# Shaping a minibinder for a bacterial acylphosphatase

A tryptophan on one of the target's helices offers a broad aromatic face in the middle of this site, beside a glycine-rich loop and flanked by charged side chains. The target is a bacterial acylphosphatase, and the binder is a helical minibinder of 67 residues. Every structure and effect on binding here is a prediction, presumably a reasonable guess, and none is measured.

Target sequence: MSAAEVRLTAWVHGRVQGVGFRWWTRCRALELGLTGYAANQADGRVLVVAQGSRESGEQLLRLLQGGATPGRVDKVVADWSEASQRIAGFSER

Starting binder: SELEERIEKQAKVVREKAKKYKKEGLTISKGALKLFAEMKEDNGDDYEGVEAYMDYYMDVFDKEMQQ

The two are predicted to dock like this:
Amino acid sequence: MSAAEVRLTAWVHGRVQGVGFRWWTRCRALELGLTGYAANQADGRVLVVAQGSRESGEQLLRLLQGGATPGRVDKVVADWSEASQRIAGFSER
Amino acid sequence: SELEERIEKQAKVVREKAKKYKKEGLTISKGALKLFAEMKEDNGDDYEGVEAYMDYYMDVFDKEMQQ
């Protein structure tokens, strides 16, 4: 079992709900081998939680900010922590 | 209405693409990425109008790919 997984917690601001952003994010995360979820927030943000290698989490964060997402990402506020609980798969919430 | 007809016409296109991608053996993930790219290309200047309903189109796509 890998003992050194990290958790990325990313709050994504912009026009990111209703536009396929969670689906796009899930697809990129699955290709990177990340587990977690993307969840619409009542205030219009999307919360992205991703667990896996540091390298994969960093790549996902770059992709979220890189201009290729559906909609429009205005800002991403990211936090890194130790993965304390396993998550199966990557879901939309 | 004209808007509703346009949305359902696009949903039909999405369903047909999903059927095609299934025949090609694409996974849902690879199919979804191909769908995003093709819809942007197919709709050109009108892409923002299509994007506004993308969650609906992705639901249509996902259901068809899982059949």

The binder's second and third helices both meet that tryptophan, target W23. The second also lies against target W24, C27 and R28, while the third covers the target's G18, V19 and G20 loop. Each mutant is made from, and compared with, the best design so far, called the template.

## L33Y and M54Q

Binder L33 rests against target R28, and binder M54 against target V19 and G20. Does the binder bind better with L33Y and M54Q?

No, it is predicted to bind worse, with no reliable placement on the target. Tyrosine adds bulk and glutamine makes a nonpolar contact polar, so either could be responsible.

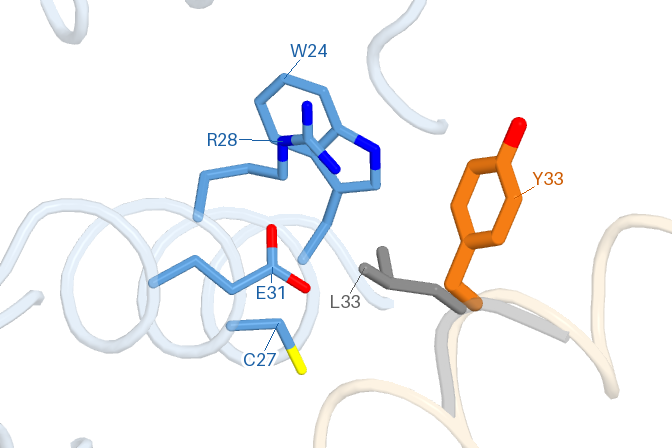
L33Y is laid onto the template's pose near target W24, C27, R28 and E31, with the old side chain gray, the new one orange and target residues blue. In every panel, a dashed line is a polar contact in that particular model; the description keeps to bonds found in a majority of the models.

## F36W and M54Y

Binder F36 touches target W24 and P70, while binder M54 covers target V19 and G20. Is the F36W and M54Y mutant a weaker or stronger partner?

Weaker, the prediction suggests, and its position is uncertain. Both side chains grow, perhaps beyond the room available.

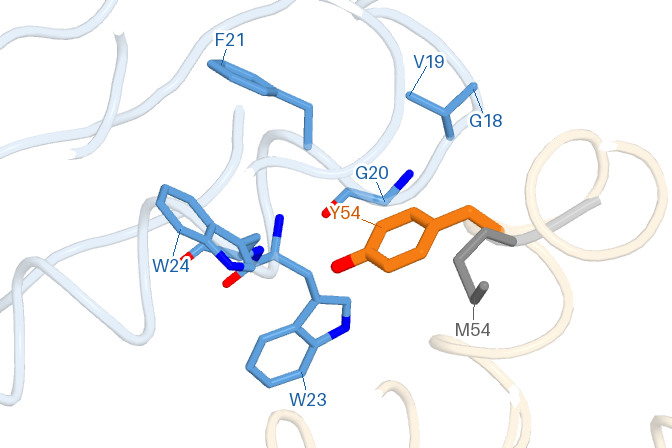
M54Y is overlaid on the template's pose beside target V19, G20, W23 and W24.

## E51Q and V60I

Binder E51 forms a salt bridge with target R15, touches V19 and hydrogen-bonds to the G71 backbone. Binder V60 has no lasting target contact. Is binding impaired by E51Q and V60I?

Not at all; predicted binding is greatly enhanced, and this mutant becomes the template. Binder Q51 hydrogen-bonds to target R15 and lies against V19 and P70, while binder I60 stays off the interface. New salt bridges join binder K30 to target E31 and binder E48 to target R15. Neutralizing position 51 may free that arginine to pair elsewhere, or isoleucine may steady the helix better than valine; the two effects cannot be separated.

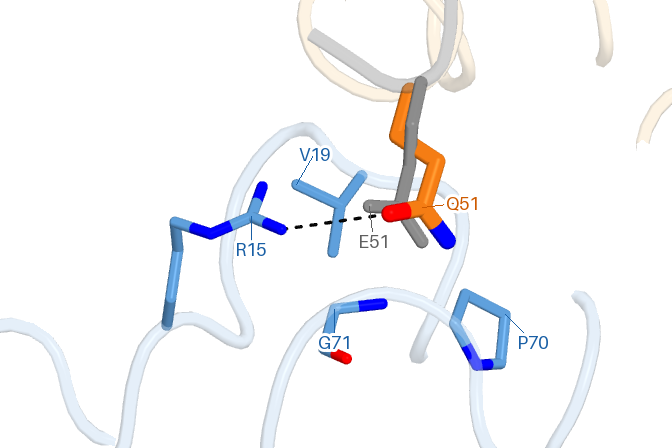
E51Q is shown with target R15, V19, P70 and G71.

## E48L and Q51R

Binder E48 and Q51 both engage target R15, and Q51 also meets target V19 and P70. Are E48L and Q51R an upgrade over the template?

No, they are a steep downgrade in predicted binding, and no convincing complex forms. An acid is lost and a positive charge arrives beside the target's arginine, so repulsion is a likely cause.

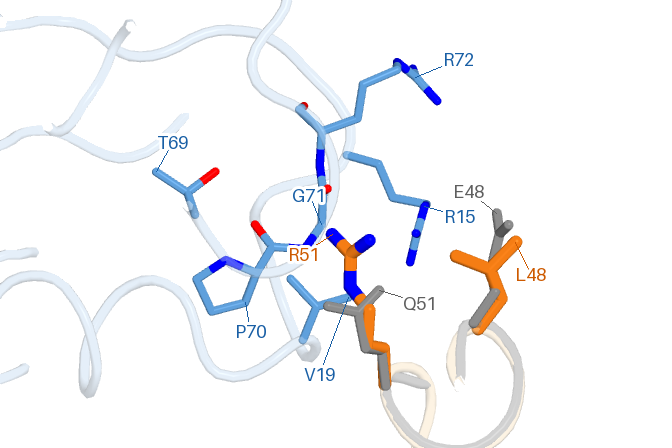
Q51R and E48L are placed on the template's pose near target R15, V19, P70 and R72.

## F36L and D55Q

Binder F36 now nestles among target G20, W23, W24 and P70. Binder D55 hydrogen-bonds to the backbone of target G18 and G20 and pairs with R22. Would F36L and D55Q disrupt binding?

Yes, modelled binding is badly disrupted, leaving no dependable pose. Leucine offers less surface than the ring, and glutamine lacks the charge that suits backbone amides and an arginine. Either loss could matter.

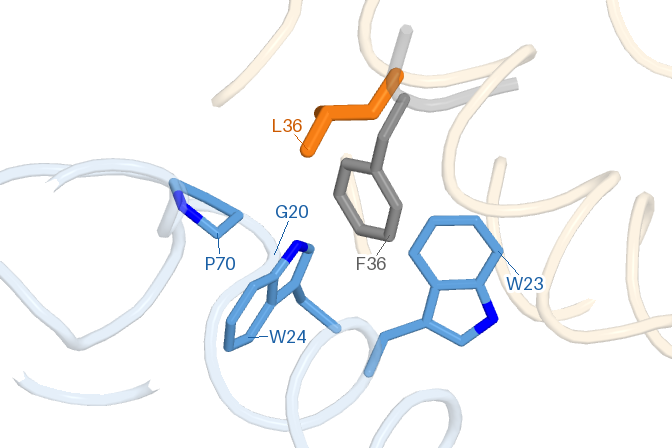
F36L is shown among target G20, W23, W24 and P70.

## Q51V and M58V

Binder Q51 contacts target R15, V19 and P70, and binder M58 leans on target W23. Will the target be bound less tightly after Q51V and M58V?

Yes, far less tightly by prediction, with the binder's position unresolved. Short, branched valine is a poor helix former and may fail to reach the target from either position.

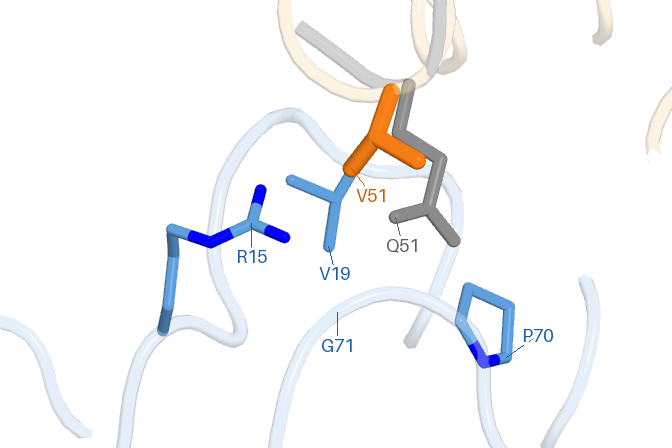
Q51V is set on the template's pose with target R15, V19, P70 and G71.

## F36L and Q51H

Binder F36 meets target W23 and W24, while binder Q51 hydrogen-bonds to target R15. Does the binder bind better with F36L and Q51H?

No, it is expected to bind much worse, and no clear docking emerges. A second setback involving F36L casts suspicion on the missing ring, although histidine may also be a poor stand-in for glutamine.

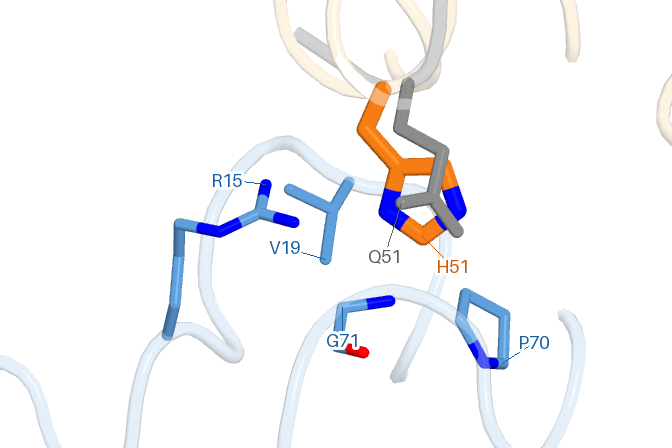
Q51H is superimposed on the template's pose near target R15, V19, P70 and G71.

## S29L and A52E

Binder S29 touches target C27 and hydrogen-bonds to E31; binder A52 just grazes target G18. Do S29L and A52E make a weaker or stronger partner?

Much weaker, it appears from the prediction, which finds no trustworthy arrangement. Leucine cannot supply serine's side-chain hydrogen bond, and the new glutamate may crowd the target loop or repel binder D55.

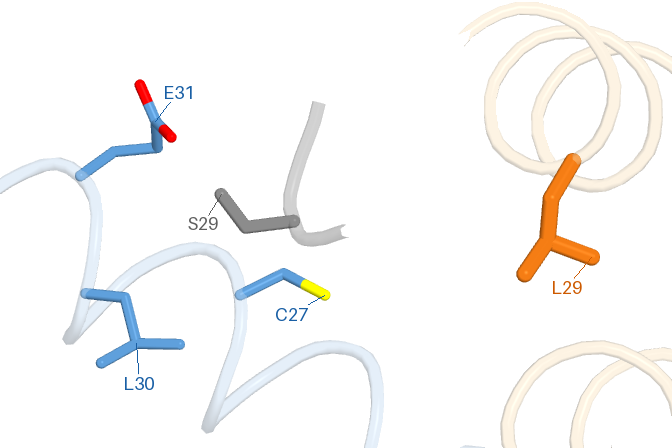
S29L is laid onto the template's pose beside target C27, L30 and E31.

## A32L and Q51L

Binder A32 only brushes target W23 and C27, while binder Q51 reaches target R15, V19 and P70. Is binding impaired by A32L and Q51L?

Yes, computed binding is severely impaired, and the binder has no settled position. Position 51 loses its polar tip, which may explain the result, though branched leucine could also fit badly at 32.

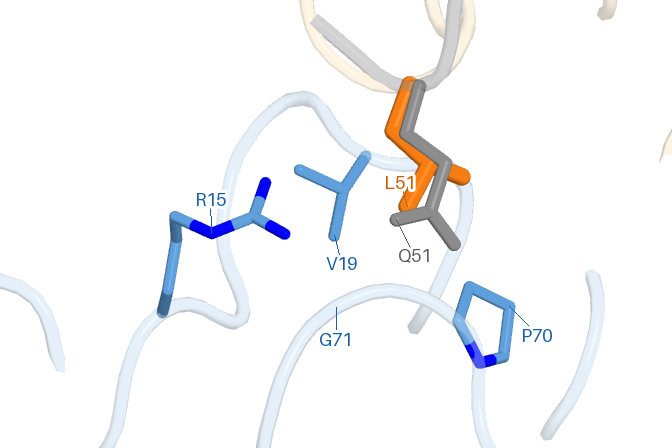
Q51L is overlaid on the template's pose with target R15, V19, P70 and G71.

## K30R and F36R

Binder K30 pairs with target E31, and binder F36 sits against the target's W23, W24 and P70. Are K30R and F36R an upgrade?

No, they are predicted to be a major downgrade, without a credible bound structure. K30R keeps its charge, so the likelier culprit is F36R, which brings a charge into a nonpolar patch.

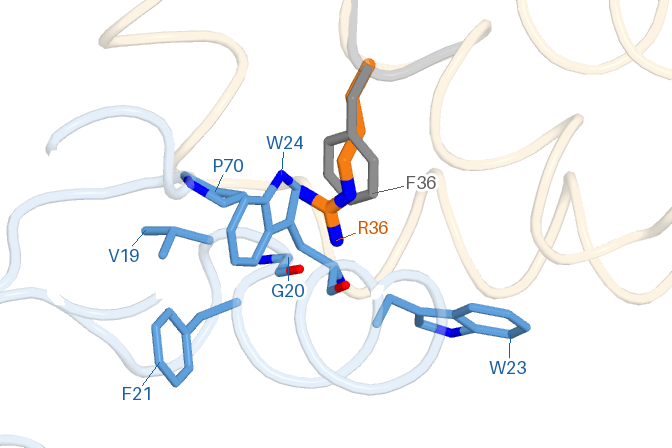
F36R is placed on the template's pose among target G20, W23, W24 and P70.

## K30E and L33V

Binder K30 makes a salt bridge to target E31, and binder L33 lies on target C27 and R28. Would K30E and L33V disrupt binding?

Yes, predicted binding is heavily disrupted, and the docking becomes uncertain. The charge reversal probably sets acid against acid, while valine shortens a packing side chain.

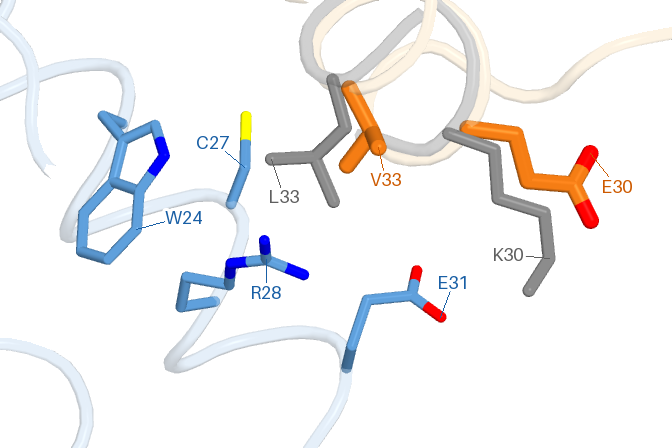
L33V and K30E are set on the template's pose near target W24, C27, R28 and E31.

## Q51W and D55L

Binder Q51 hydrogen-bonds to target R15, while binder D55 holds the target's loop backbone and R22. Will the target be bound less tightly after Q51W and D55L?

Yes, the expected grip is far looser, with no well-defined complex. Leucine can replace neither aspartate's side-chain hydrogen bonds nor its salt bridge, and tryptophan may be too bulky at 51.

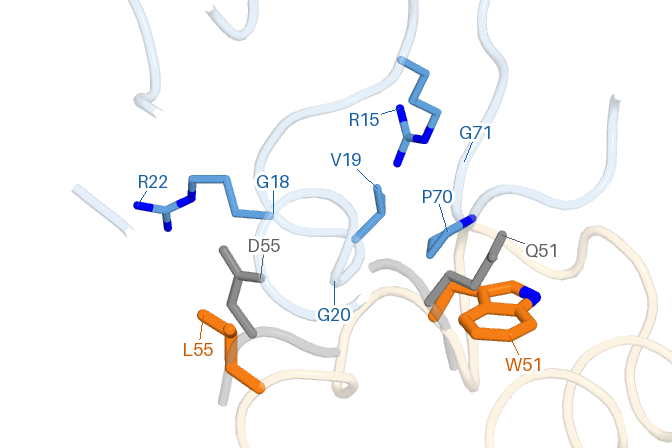
D55L and Q51W are shown with target R15, G18, V19, G20 and R22.

## I28L and A52H

Binder I28 rests on target W23, and binder A52 skims target G18. Does the binder bind better with I28L and A52H?

Yes, much better in the prediction, and both substitutions enter the template. Binder L28 still meets target W23, and binder H52 still only skims G18. Binder S29 gains packing against target E31, while binder D55 loses its backbone-to-backbone hydrogen bond with target G18. These small shifts do not explain so large a gain.

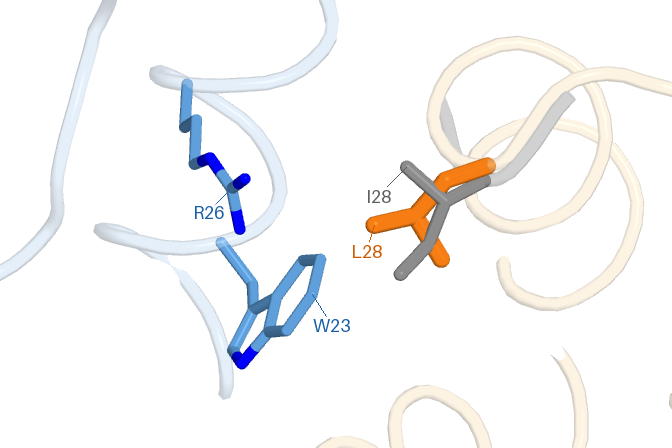
I28L is shown beside target W23 and R26.

## F36M and Q51E

In this template, binder F36 contacts target G20, W23, W24 and P70, and binder Q51 touches only target V19. Is the F36M and Q51E mutant a weaker or stronger partner?

Apparently neither: predicted binding is about the same, and the template stays. Binder M36 keeps only target W24, while binder E51 retains V19 and recovers the target R15 salt bridge and G71 hydrogen bond. A polar gain may be offsetting a packing loss.

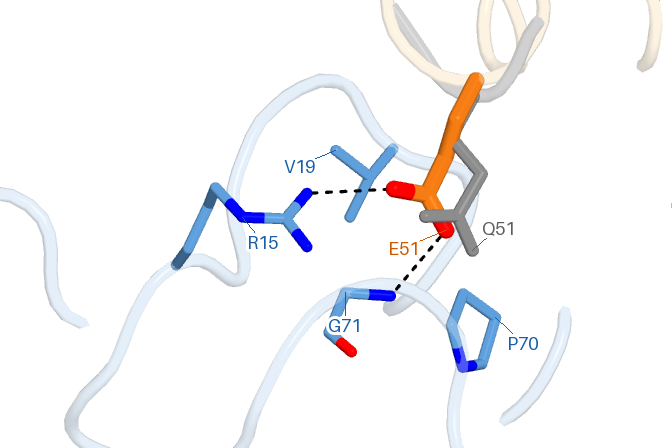
Q51E is shown with target R15, V19, P70 and G71.

## L28Y and M58Y

Binder L28 and M58 both lie against target W23. Is binding impaired by L28Y and M58Y?

Yes, it is sharply impaired in the model, which cannot place the binder reliably. Two rigid rings may be more than the space around the tryptophan can hold.

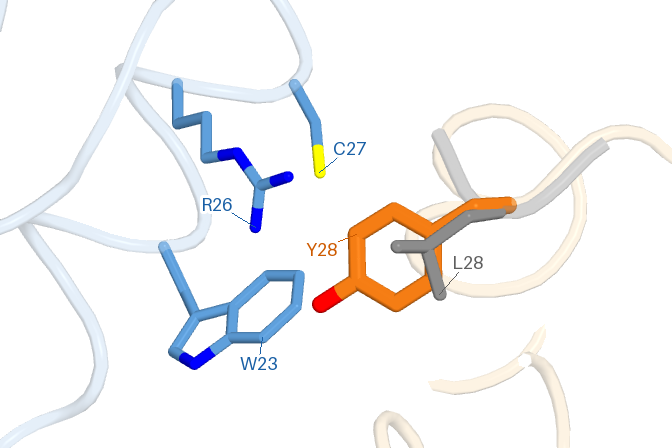
L28Y is superimposed on the template's pose near target W23, R26 and C27.

## F36W and E48A

Binder F36 spans target G20, W23, W24 and P70, while binder E48 now hardly reaches target R15. Are F36W and E48A an upgrade over the template?

No, they are a large downgrade in computed binding. Binder W36 keeps target W23, W24 and P70 but trades G20 for T69, and binder A48 makes no stable contact. Binder S29 loses its hydrogen bond to target E31, and both S29 and K30 stop packing there. The larger ring may lever the second helix out of place, though losing the acid could contribute.

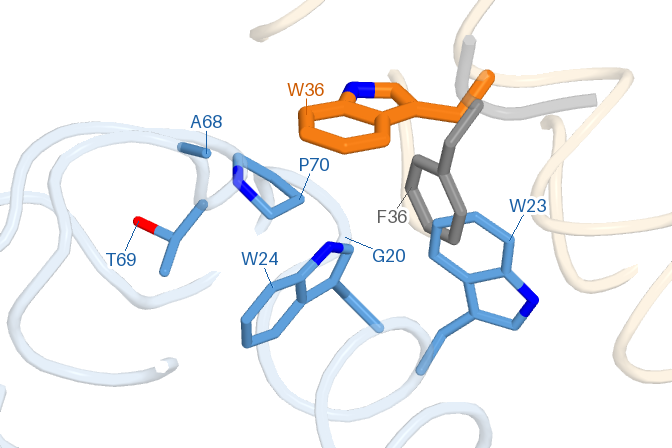
F36W is shown among target G20, W23, W24, T69 and P70.

## K30E and F36K

Binder K30 touches and pairs with target E31, and binder F36 occupies the patch around target W24. Would K30E and F36K disrupt binding?

Yes, a severe disruption is predicted, and no firm pose remains. As with the earlier K30E and F36R mutants, likely reasons are repulsion from target E31 and a charge pressed against nonpolar surface.

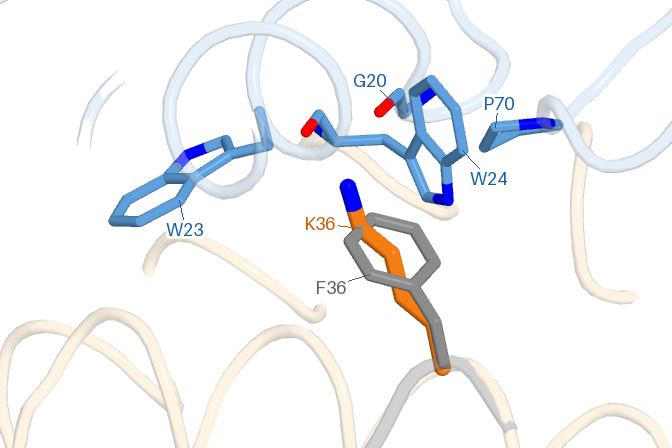
F36K is laid onto the template's pose with target G20, W23, W24 and P70.

## A32M and Q51E

Binder A32 makes only glancing contact with target C27, and binder Q51 rests on target V19. Will the target be bound less tightly after A32M and Q51E?

No, more tightly according to the prediction, so this becomes the template. Binder M32 reaches target W23 and C27, as binder L28 leaves W23. Binder E51 engages target R15, V19 and the G71 backbone, and binder D55 regains its backbone bond to target G18. Flexible methionine probably fills space that alanine leaves empty, but the restored salt bridge may share the credit.

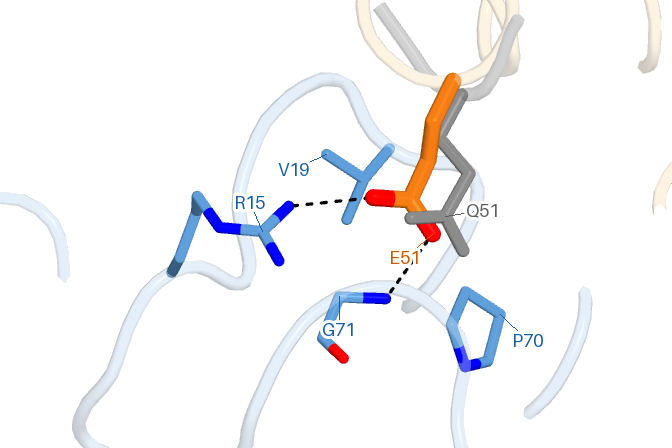
Q51E is shown next to target R15, V19, P70 and G71.

## F36M and D55E

Binder F36 contacts target G20, W23, W24 and P70, and binder D55 bonds to target G18, G20 and R22. Does the binder bind better with F36M and D55E?

No, it is predicted to bind far worse. Binder E55 still touches target G18 and pairs with R22, but the hydrogen bonds to the loop vanish. Binder M36 keeps only the target's W23 and W24, and binder L33 gains contact with W24. Since F36M is tolerated alongside Q51E, glutamate's extra length is the stronger suspect, though it is never tested alone.

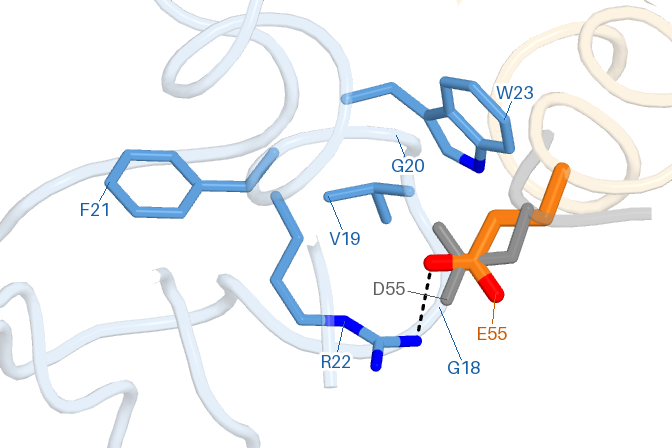
D55E is shown with target G18, V19, G20 and R22.

## What this target wants from a binder

The best design comes from the A32M and Q51E mutant and is predicted to bind far better than the start, with a confidently modelled interface. It carries I28L, A32M, A52H and V60I, with position 51 back at glutamate.

Final binder: SELEERIEKQAKVVREKAKKYKKEGLTLSKGMLKLFAEMKEDNGDDYEGVEHYMDYYMDIFDKEMQQ

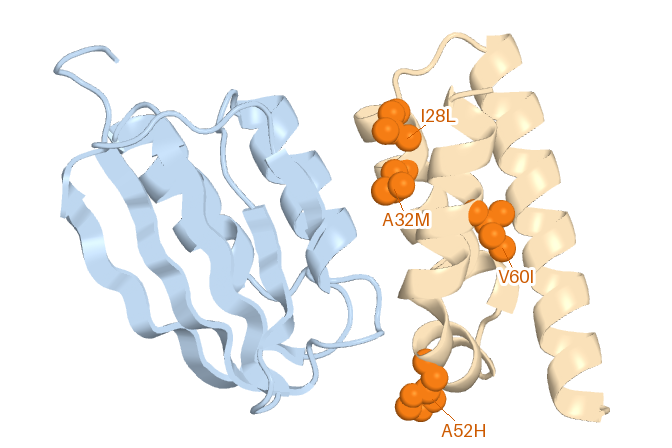
The final complex is shown with the target pale blue, the binder pale orange and side chains that differ from the start as orange spheres.

Because substitutions come in pairs, preferences at single positions are inferences. At the center, the predictions favor fitted nonpolar packing: binder F36 against target G20, W23, W24 and P70, methionines at binder 32 and 58 on target W23, binder L33 on target C27 and R28, and binder M54 over the loop. Binder D62 also rests on target W23, but is untested.

Around that center, they favor matched polar groups. Aspartate at binder 55 ties down the target's loop backbone and R22, glutamate or glutamine at binder 51 lies by target R15 and V19, and binder S29 and K30 meet target E31. Binder L28, H52 and I60 accompany large predicted gains, yet end with little or no target contact.

The predictions argue against leucine, tryptophan or a positive charge at binder 36, an acid at 30, and replacing the aspartate at 55, even with glutamate. They also disfavor mutants with nonpolar, aromatic or basic residues at 51, or with tyrosine in place of the leucines and methionines at 28, 33, 54 and 58.